Nanobody swaps against the CutA helix face

The target is the divalent-cation tolerance protein CutA from a Planctomycetales bacterium, and the binder is a nanobody. The site poses a mixed chemical problem. Two helices offer small greasy patches (L23, L72, A76) set among glutamines (Q15, Q22, Q27, Q71, Q75), with acids E16, E19 and D26 close by, the base R18 among them, and a loop running from H77 to D80. A binder must cover the greasy spots while answering the charges and polar groups around them. Everything below, shapes and outcomes alike, was computed from predicted structures and judged at the interface; nothing was measured. Residues are numbered sequentially along each chain as shown.

Target sequence: MTEFIELTTTTASEQEARELAQLLVDQRLAACVHISGPIRSIYRWQGELCDAVEFHCSIKSLAAHAAQLMQLIRQAHSYDTPQIIVIPVTDCDPSYAQWWREQVAPDDSR

Starting nanobody, the first working design: QVQLQESGGGLVQPGGSLRLSCAASGTILSLNIYGWYRQAPGKERELVASILRKGLTLYAESVEGRFTISRDNVKNTLYLQMNSLKPEDTAMYYCRDLSGQSWGQGTQVTVSS

Modelled complex:
């Protein structure tokens, strides 16, 4: 069982990605959110080839927070069915891992 | 541009209640994620309460059960109902669009006997 996860989602605008990032960091549910974009998303939907511009969020957090993160992202997201993927982090630099834990620890765990 | 004006702060005894208001202009509150932050002397600003686009509310552990965030889309106003106030709730309170970069003037809440 891994301690850390990277959770990813995509948003329709940079403003939405920034809102989500700020929420998650302020709630101590993410140590860091990387925002990249614009990205081009190409997929088939209901028989049609779609081509959309989106923004990618890479969210660094704990496996213990995964369920809460998915719920929050669904509730914060402008899409009805947002892409949300959880990726286990199998190894991490010790100094970076220490900083990461400090950012996502509950306040009373100090 | 977007303007957020906080009001409703004041001096109150422990156990008392206050209702903070944040009037918004130049925006529609339901389009973004809004929250209340507070900053006590010598401390960092902290997110106390937020309301998400689809209506879910979130609270800091220190205020859970005592504070309630809400919004009125007709009046375009964000509220923070603060009950069972404690001296440690003394702070300057700010409302903010979470994607925004500026802070308003805030409204002072002081809880003392």
């Amino acid at each position: 069982m891994t301690e850390f996860i990277e959770l990813t989602t995509t948003t329709a605008s940079e403003q939405e990605a920034r809102e989500l990032a700020q929420l998650l960091v302020d709630q101590r549910l993410a140590a860091c959110v990387h925002i990249s974009g614009p990205i081009r998303s190409i997929y088939r939907w209901q028989g049609e080839l779609c081509d959309a511009v989106e923004f990618h969020c890479s969210i660094k957090s704990l496996a213990a927070h995964a369920a809460q993160l998915m719920q929050l992202i669904r509730q914060a997201h402008s899409y009805d069915t947002p892409q949300i993927i959880v990726i286990p982090v199998t190894d991490c630099d010790p100094s970076y891992a220490q900083w990461w834990r400090e950012q996502v620890a509950p306040d009373d765990s100090r | 541009q977007v303007q957020l004006q906080e009001s409703g702060g004041g001096l109150v005894q422990p156990g008392g209640s206050l209702r903070l208001s944040c009037a918004a202009s130049g925006t529609i509150l339901s389009l973004n994620i809004y929250g209340w932050y507070r900053q006590a002397p010598g401390k960092e600003r902290e997110l106390v309460a937020s309301i998400l686009r689809k209506g879910l509310t979130l609270y800091a552990e220190s205020v859970e059960g005592r504070f309630t965030i809400s919004r009125d889309n007709v009046k375009n106003t964000l509220y923070l109902q603060m009950n069972s106030l404690k001296p440690e709730d003394t702070a300057m309170y700010y409302c903010r669009d979470l994607s925004g970069q500026s802070w308003g003037q805030g409204t002072q809440v002081t809880v003392s006997s």

1. The first variant was L52->I + L98->S. In the working design, L52 in CDR2 lay against the target's L23, Q75 and A76, while L98 in CDR3 covered Q22 and L23. Predicted affinity for the target after L52->I + L98->S: strongly reduced. The working design stayed as it was. The model gave no trustworthy pose, so new contacts cannot be read. Small, polar serine probably covers L23 less well than leucine, but the pair cannot be separated.

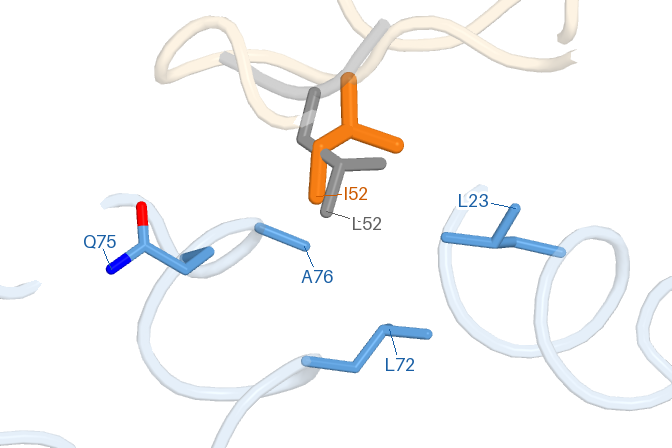
L52->I near the target's L23, L72, Q75 and A76, with the old side chain in gray, the new one in orange and target residues in blue. Only one of the repeated predictions is pictured each time, with dashes for its possible hydrogen bonds; only those that persist from model to model count as bonds in the text.

2. Next came L58->F, also in CDR2, where L58 touched the target's Q27 and L72. Per the run, L58->F appears to compromise binding, by a plain margin, and it was dropped. No reliable pose came back. The likely reason is size: the larger aromatic ring may not fit where leucine did.

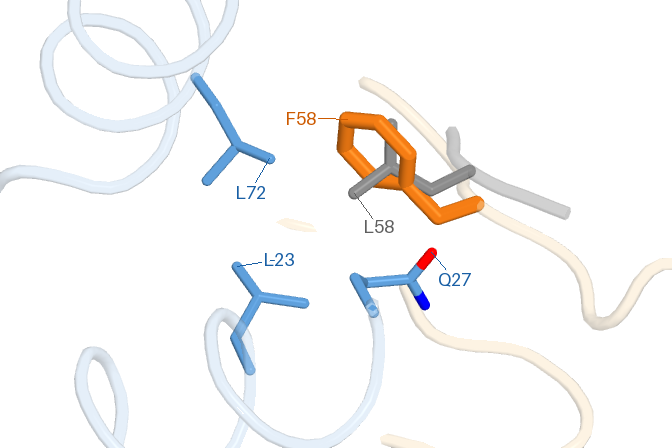
L58->F alone, beside the target's L23, Q27 and L72.

3. This variant paired N32->F with L58->F. N32, in CDR1, hydrogen-bonded to the target's Q15 and touched E19; L58 sat against Q27 and L72 as before. In the model, N32->F + L58->F renders the binder less sticky toward the target, again plainly so, and the working design did not change. The pose was too uncertain to interpret. Phenylalanine at 32 cannot replace asparagine's side-chain hydrogen bond, but its share of the loss is unknown, since L58->F had already fared worse alone.

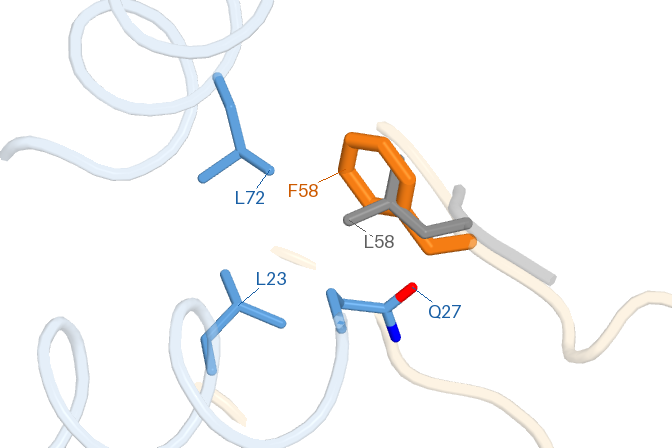
L58->F in the paired variant, with the target's L23, Q27 and L72.

4. N32->H was then tried alone, at the same CDR1 position facing Q15 and E19. Provided N32->H is present, the binder's hold on the target is predicted to tighten. The gain was plain, and H32 joined the working design. Histidine kept the bond to Q15 and added one to E19. A polar ring that can carry positive charge probably suits an acidic neighbor. Nearby, R53 gained contact with A76, while L58 lost Q27.

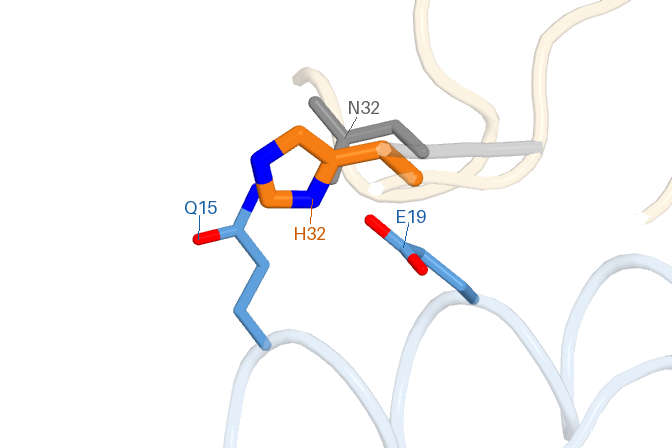
N32->H facing the target's Q15 and E19.

5. Four swaps came together: I33->L + L58->F + Y59->F + S99->R. I33 (CDR1) made a backbone hydrogen bond to E19 and lay on E19 and A76. L58 touched L72, and its CDR2 neighbor Y59 had no lasting contact. S99 (CDR3) hydrogen-bonded to Q15 through its side chain and to R18 through its backbone, and also touched E19. Predicted affinity for the target after these four swaps: strongly reduced. None was kept. Without a dependable pose, blame cannot be divided, though arginine at 99 would bring positive charge near the target's R18.

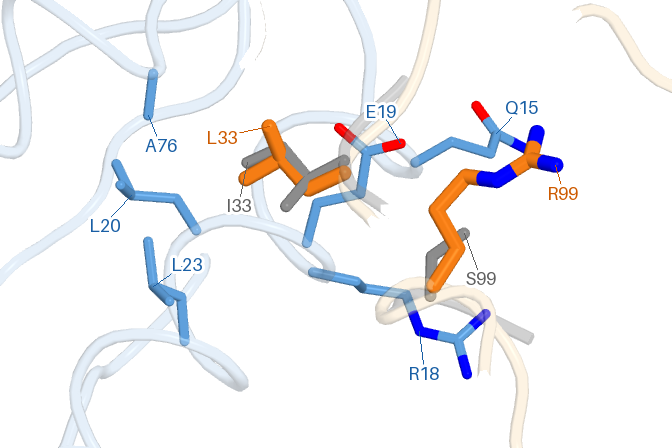
S99->R and I33->L, with the target's Q15, R18, E19, L20, L23 and A76.

6. The next variant was R53->Y + L98->R. R53, in CDR2, formed salt bridges with the target's E16 and E19, hydrogen-bonded to the backbone of A76 and touched S78. L98 still covered Q22 and L23. Per the run, R53->Y + L98->R appears to compromise binding badly, and the working design held its place. No clear pose emerged. Tyrosine cannot supply arginine's positive charge, and an arginine at 98 would put charge beside greasy L23; either could contribute.

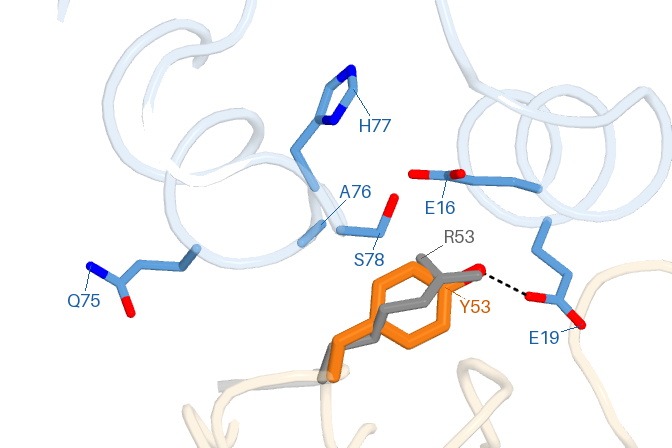
R53->Y near the target's E16, E19, Q75, A76, H77 and S78.

7. L52->Q revisited CDR2, where L52 rested on L23, Q75 and A76. In the model, L52->Q renders the binder stickier toward the target, by a plain margin, and Q52 was carried forward. Q52 lay on L72, Q75 and A76 instead, and R53 gained a backbone-to-backbone hydrogen bond with Q75. Against that, D97 lost a hydrogen bond to Q15, and L98 lost its contact with Q22. These mixed changes do not clearly explain the gain, though a polar side chain is at least plausible beside Q75.

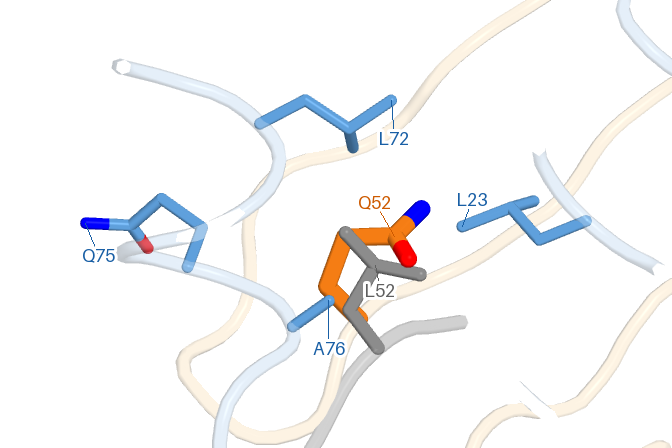
L52->Q beside the target's L23, L72, Q75 and A76.

8. Q52->V + S99->N followed. Q52 touched L72, Q75 and A76; S99 in CDR3 touched Q15 and E19. Provided Q52->V + S99->N is present, the binder's hold on the target is predicted to tighten. The improvement was plain, and both swaps entered the working design. V52 kept Q75 and A76, N99 kept E19, and L58 gained L23, while I33 lost A76. A compact, greasy valine may suit A76, but the two swaps were never tested apart.

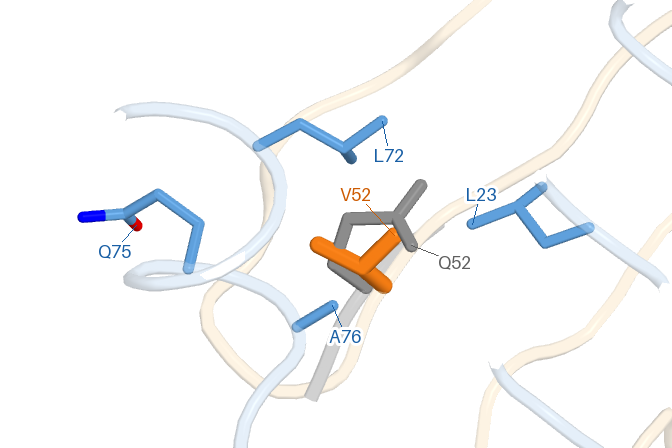
Q52->V beside the target's L23, L72, Q75 and A76.

9. Q101->E changed a CDR3 residue that only grazed the target's R18. Predicted affinity for the target after Q101->E: essentially unchanged, so Q101 stayed. The new glutamate made no lasting contact. Its negative charge should in principle attract R18, but no such pairing was modelled here, which fits the flat result.

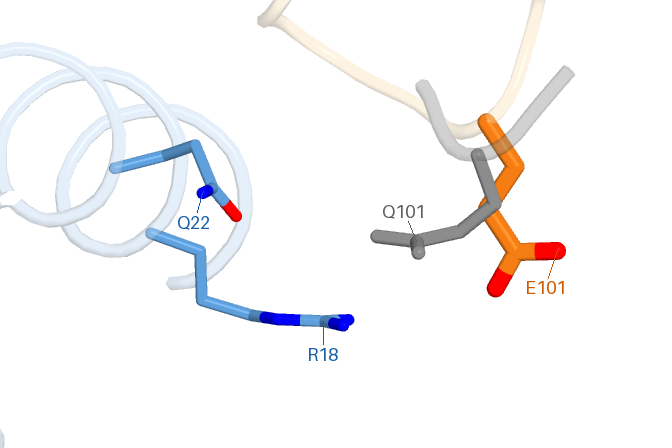
Q101->E near the target's R18 and Q22.

10. The same swap returned in company: L31->K + R96->L + G100->S + Q101->E. L31 (CDR1) and G100 (CDR3) had no lasting contacts, R96 (CDR3) brushed Q22, and Q101 brushed R18. Per the run, the four swaps together appear to boost binding, plainly, and all four were carried forward. E101 now formed a salt bridge with R18, and N99 gained a backbone hydrogen bond to E19. Opposite charges may help, but Q101->E alone had done nothing clear, so the gain belongs to the set.

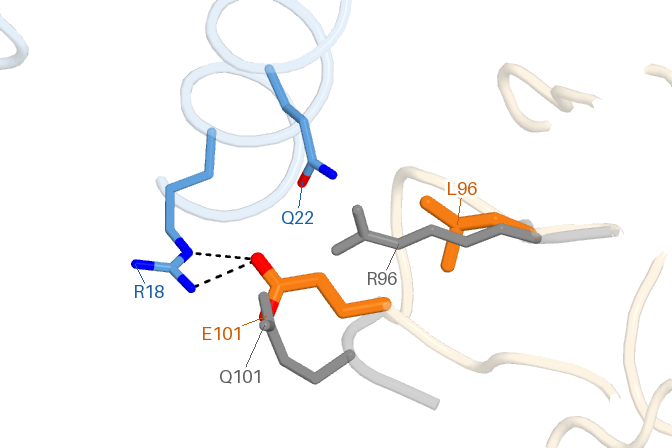
Q101->E and R96->L near the target's R18 and Q22.

11. N99->R tested CDR3 singly. N99 touched E19 and hydrogen-bonded to it through its backbone. In the model, N99->R renders the binder far less sticky toward the target, and N99 was retained. R99 touched Q15 and E19 but lost the backbone bond; Y59 also lost its backbone bond to Q27. Arginine's charge should suit E19, yet no salt bridge appeared, so its greater bulk may have upset the fit.

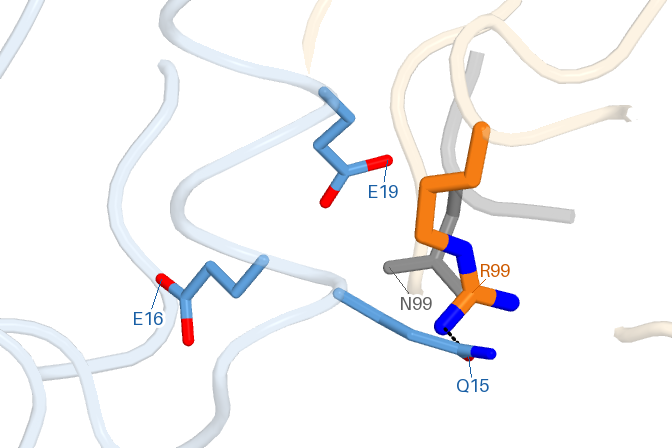
N99->R near the target's Q15, E16 and E19.

12. Four swaps followed: S50->A + R53->G + Y59->F + L98->Q. S50 (CDR2) grazed L23 and Q27. R53 held its salt bridges with E16 and E19, Y59 its backbone bond to Q27, and L98 its contacts with Q22 and L23. Provided these four swaps are present, the binder's hold on the target is predicted to loosen greatly. The working design was untouched. The pose was unreliable. Glycine has no side chain to carry R53's charge, which may matter, but the swaps cannot be ranked.

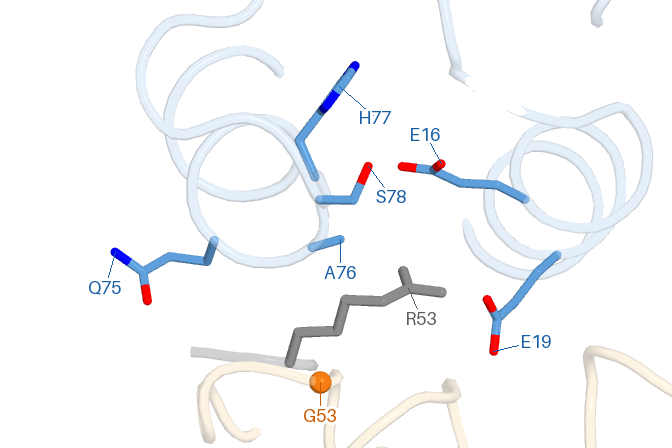
R53->G near the target's E16, E19, Q75, A76, H77 and S78.

13. Y59->M was tried alone in CDR2, where Y59 met the target's Q27 through a backbone hydrogen bond. Predicted affinity for the target after Y59->M: about unchanged, and Y59 was kept. M59 made the same bond. Because the contact comes from the backbone, the side chain probably matters little here.

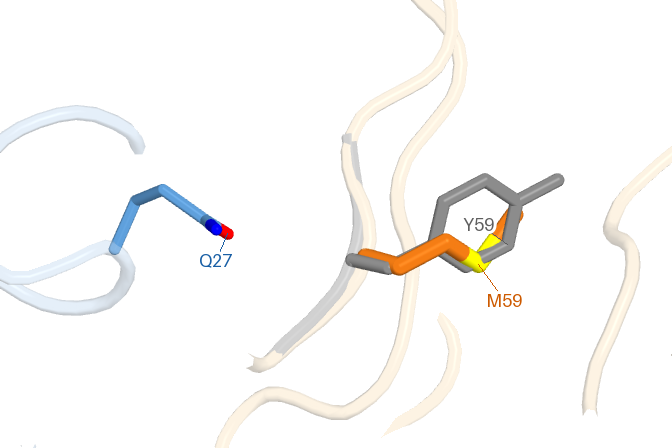
Y59->M beside the target's Q27.

14. I33->V + E101->Q touched two loops. I33 hydrogen-bonded to E19 through its backbone and lay on E19 and L23; E101 held its salt bridge with R18. Per the run, I33->V + E101->Q appears to be neutral, and neither swap was adopted. V33 kept every contact of I33. Q101 lost the salt bridge but hydrogen-bonded to Q22, and N99 and Y37 gained hydrogen bonds to E19 and Q22. Those gains may have offset the lost charge pairing.

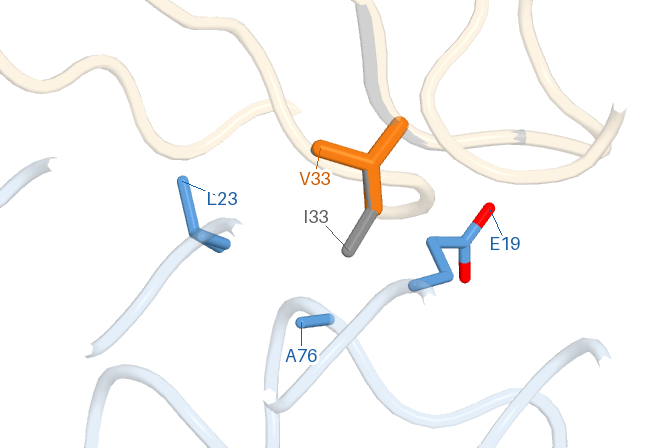
I33->V near the target's E19, L23 and A76.

15. R53->S isolated the CDR2 arginine, which paired with E16 and E19, hydrogen-bonded to the backbone of A76 and touched S78. In the model, R53->S renders the binder much less sticky toward the target, so R53 remained. S53 still hydrogen-bonded to the backbone of Q75 and A76, but both salt bridges were gone. Losing positive charge opposite two acids is the likely reason.

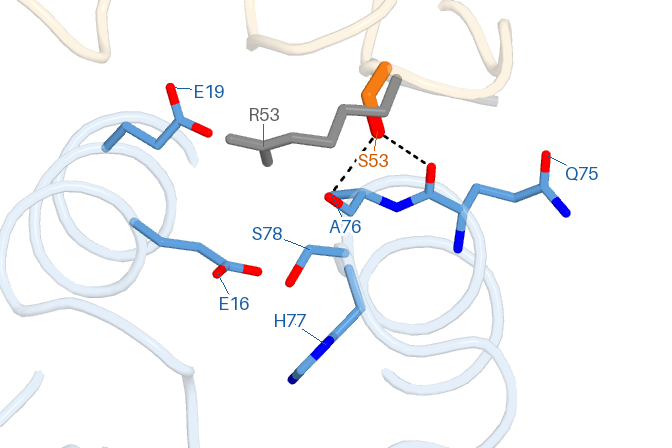
R53->S near the target's E16, E19, Q75, A76, H77 and S78.

16. I33->L + L98->I exchanged greasy residues for others of the same size. I33 lay on E19 and L23 and bonded to E19 through its backbone; L98 covered Q22 and L23. Provided I33->L + L98->I is present, the binder's hold on the target is predicted to loosen greatly, and the pair was rejected. L33 lost the backbone bond, I98 lost L23, and R53 lost touch with E16 and S78. Side-chain shape may matter as much as greasiness here, though which swap did the harm is unknown.

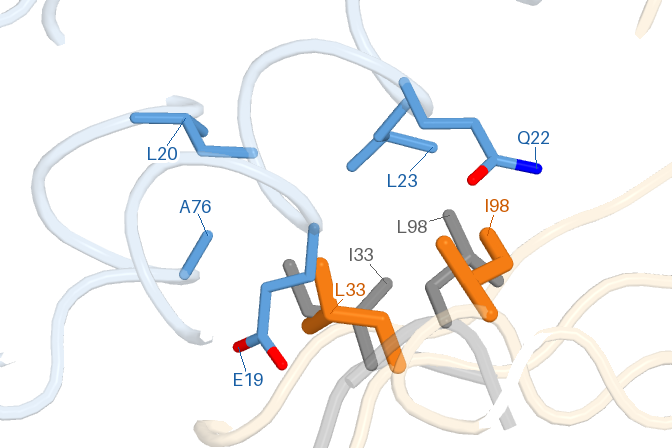
I33->L and L98->I near the target's E19, L20, Q22, L23 and A76.

17. The same two swaps came back with two more: I33->L + S50->P + R53->I + L98->I. I33, R53 and L98 had their contacts as before, and S50 grazed L23 and Q27. Predicted affinity for the target after these four swaps: strongly reduced, with nothing carried forward. No firm pose was found. Isoleucine at 53 carries no charge to answer E16 and E19, a probable contributor; the effect of S50->P remains unknown.

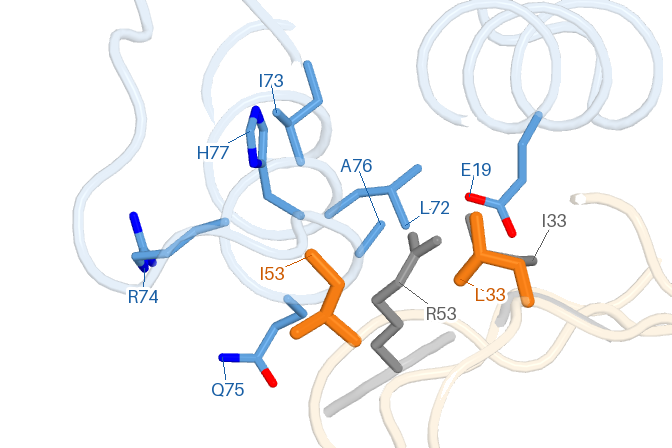
R53->I and I33->L, laid onto the working design's pose, with the target's E19, L72, I73, R74, Q75, A76 and H77.

18. Y59->F + L96->Y came last. Y59 bonded to Q27 through its backbone, and L96 in CDR3 only brushed Q22. Per the run, Y59->F + L96->Y appears to be neutral, so the working design stood. F59 kept the backbone bond. Y96 touched Q22 and hydrogen-bonded to it, but N99 lost its backbone bond to E19, which may have cancelled the benefit.

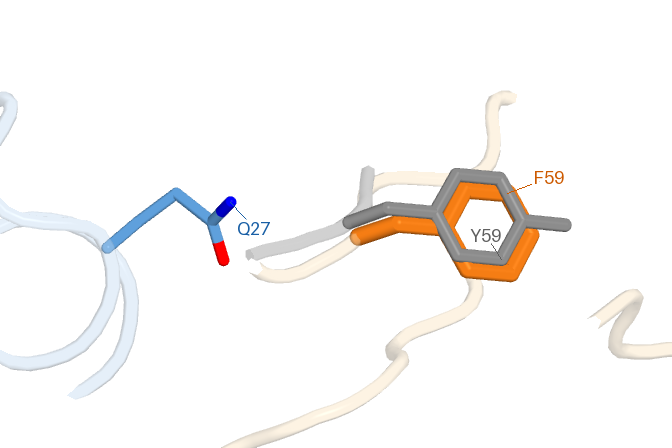
Y59->F beside the target's Q27.

The overall best was therefore the working design reached in paragraph 10. It differs from the start by L31->K, N32->H, L52->V, R96->L, S99->N, G100->S and Q101->E, and its predicted improvement over the start is large.

Final sequence: QVQLQESGGGLVQPGGSLRLSCAASGTILSKHIYGWYRQAPGKERELVASIVRKGLTLYAESVEGRFTISRDNVKNTLYLQMNSLKPEDTAMYYCLDLNSESWGQGTQVTVSS

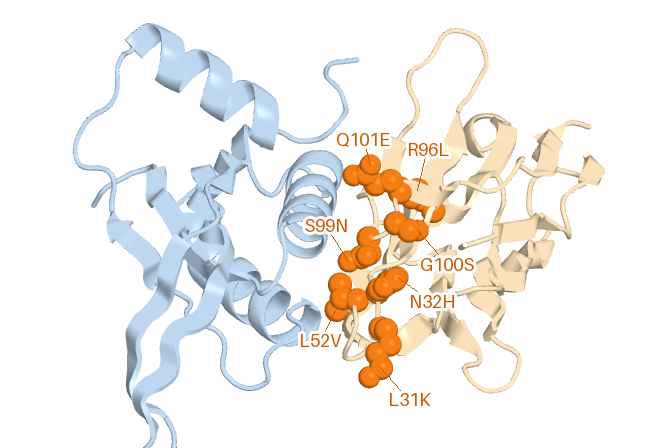
The whole final complex, with the target in pale blue, the binder in pale orange and the side chains that differ from the start as orange spheres.

What this target wants from a binder

The predictions favor a positive side chain at 53, above all. Arginine there answers the target's E16 and E19, and serine alone cost a great deal; tyrosine, glycine and isoleucine also appeared only in losing sets. At 32, the predictions favor histidine over asparagine, facing Q15 and E19.

The greasy patch around L23, L72 and A76 favors fitted, nonpolar side chains. Keep leucine at 58, since phenylalanine was worse even alone. Leucine at 98 is the cautious choice: serine, arginine, glutamine and isoleucine all sat in losing variants, though never by themselves. At 33, isoleucine is safe and valine looks tolerable, while leucine appeared only in losing company. Position 52 is more forgiving. Glutamine improved on leucine, and valine came in with a further gain shared with N99.

At 99, a modest polar residue such as asparagine is favored, and arginine is best avoided. At 101, glutamate can pair with R18, but glutamine seems nearly as good. Position 59 works through its backbone, so its side chain is a freer choice.

Some contacts were never tested. K54 hydrogen-bonds to the backbone of R74 and Y79, and Y37 to D26, so both are sensible to keep. D97 lies near E19 and E46 near D107, like charges that may be worth relieving, though no variant here shows it.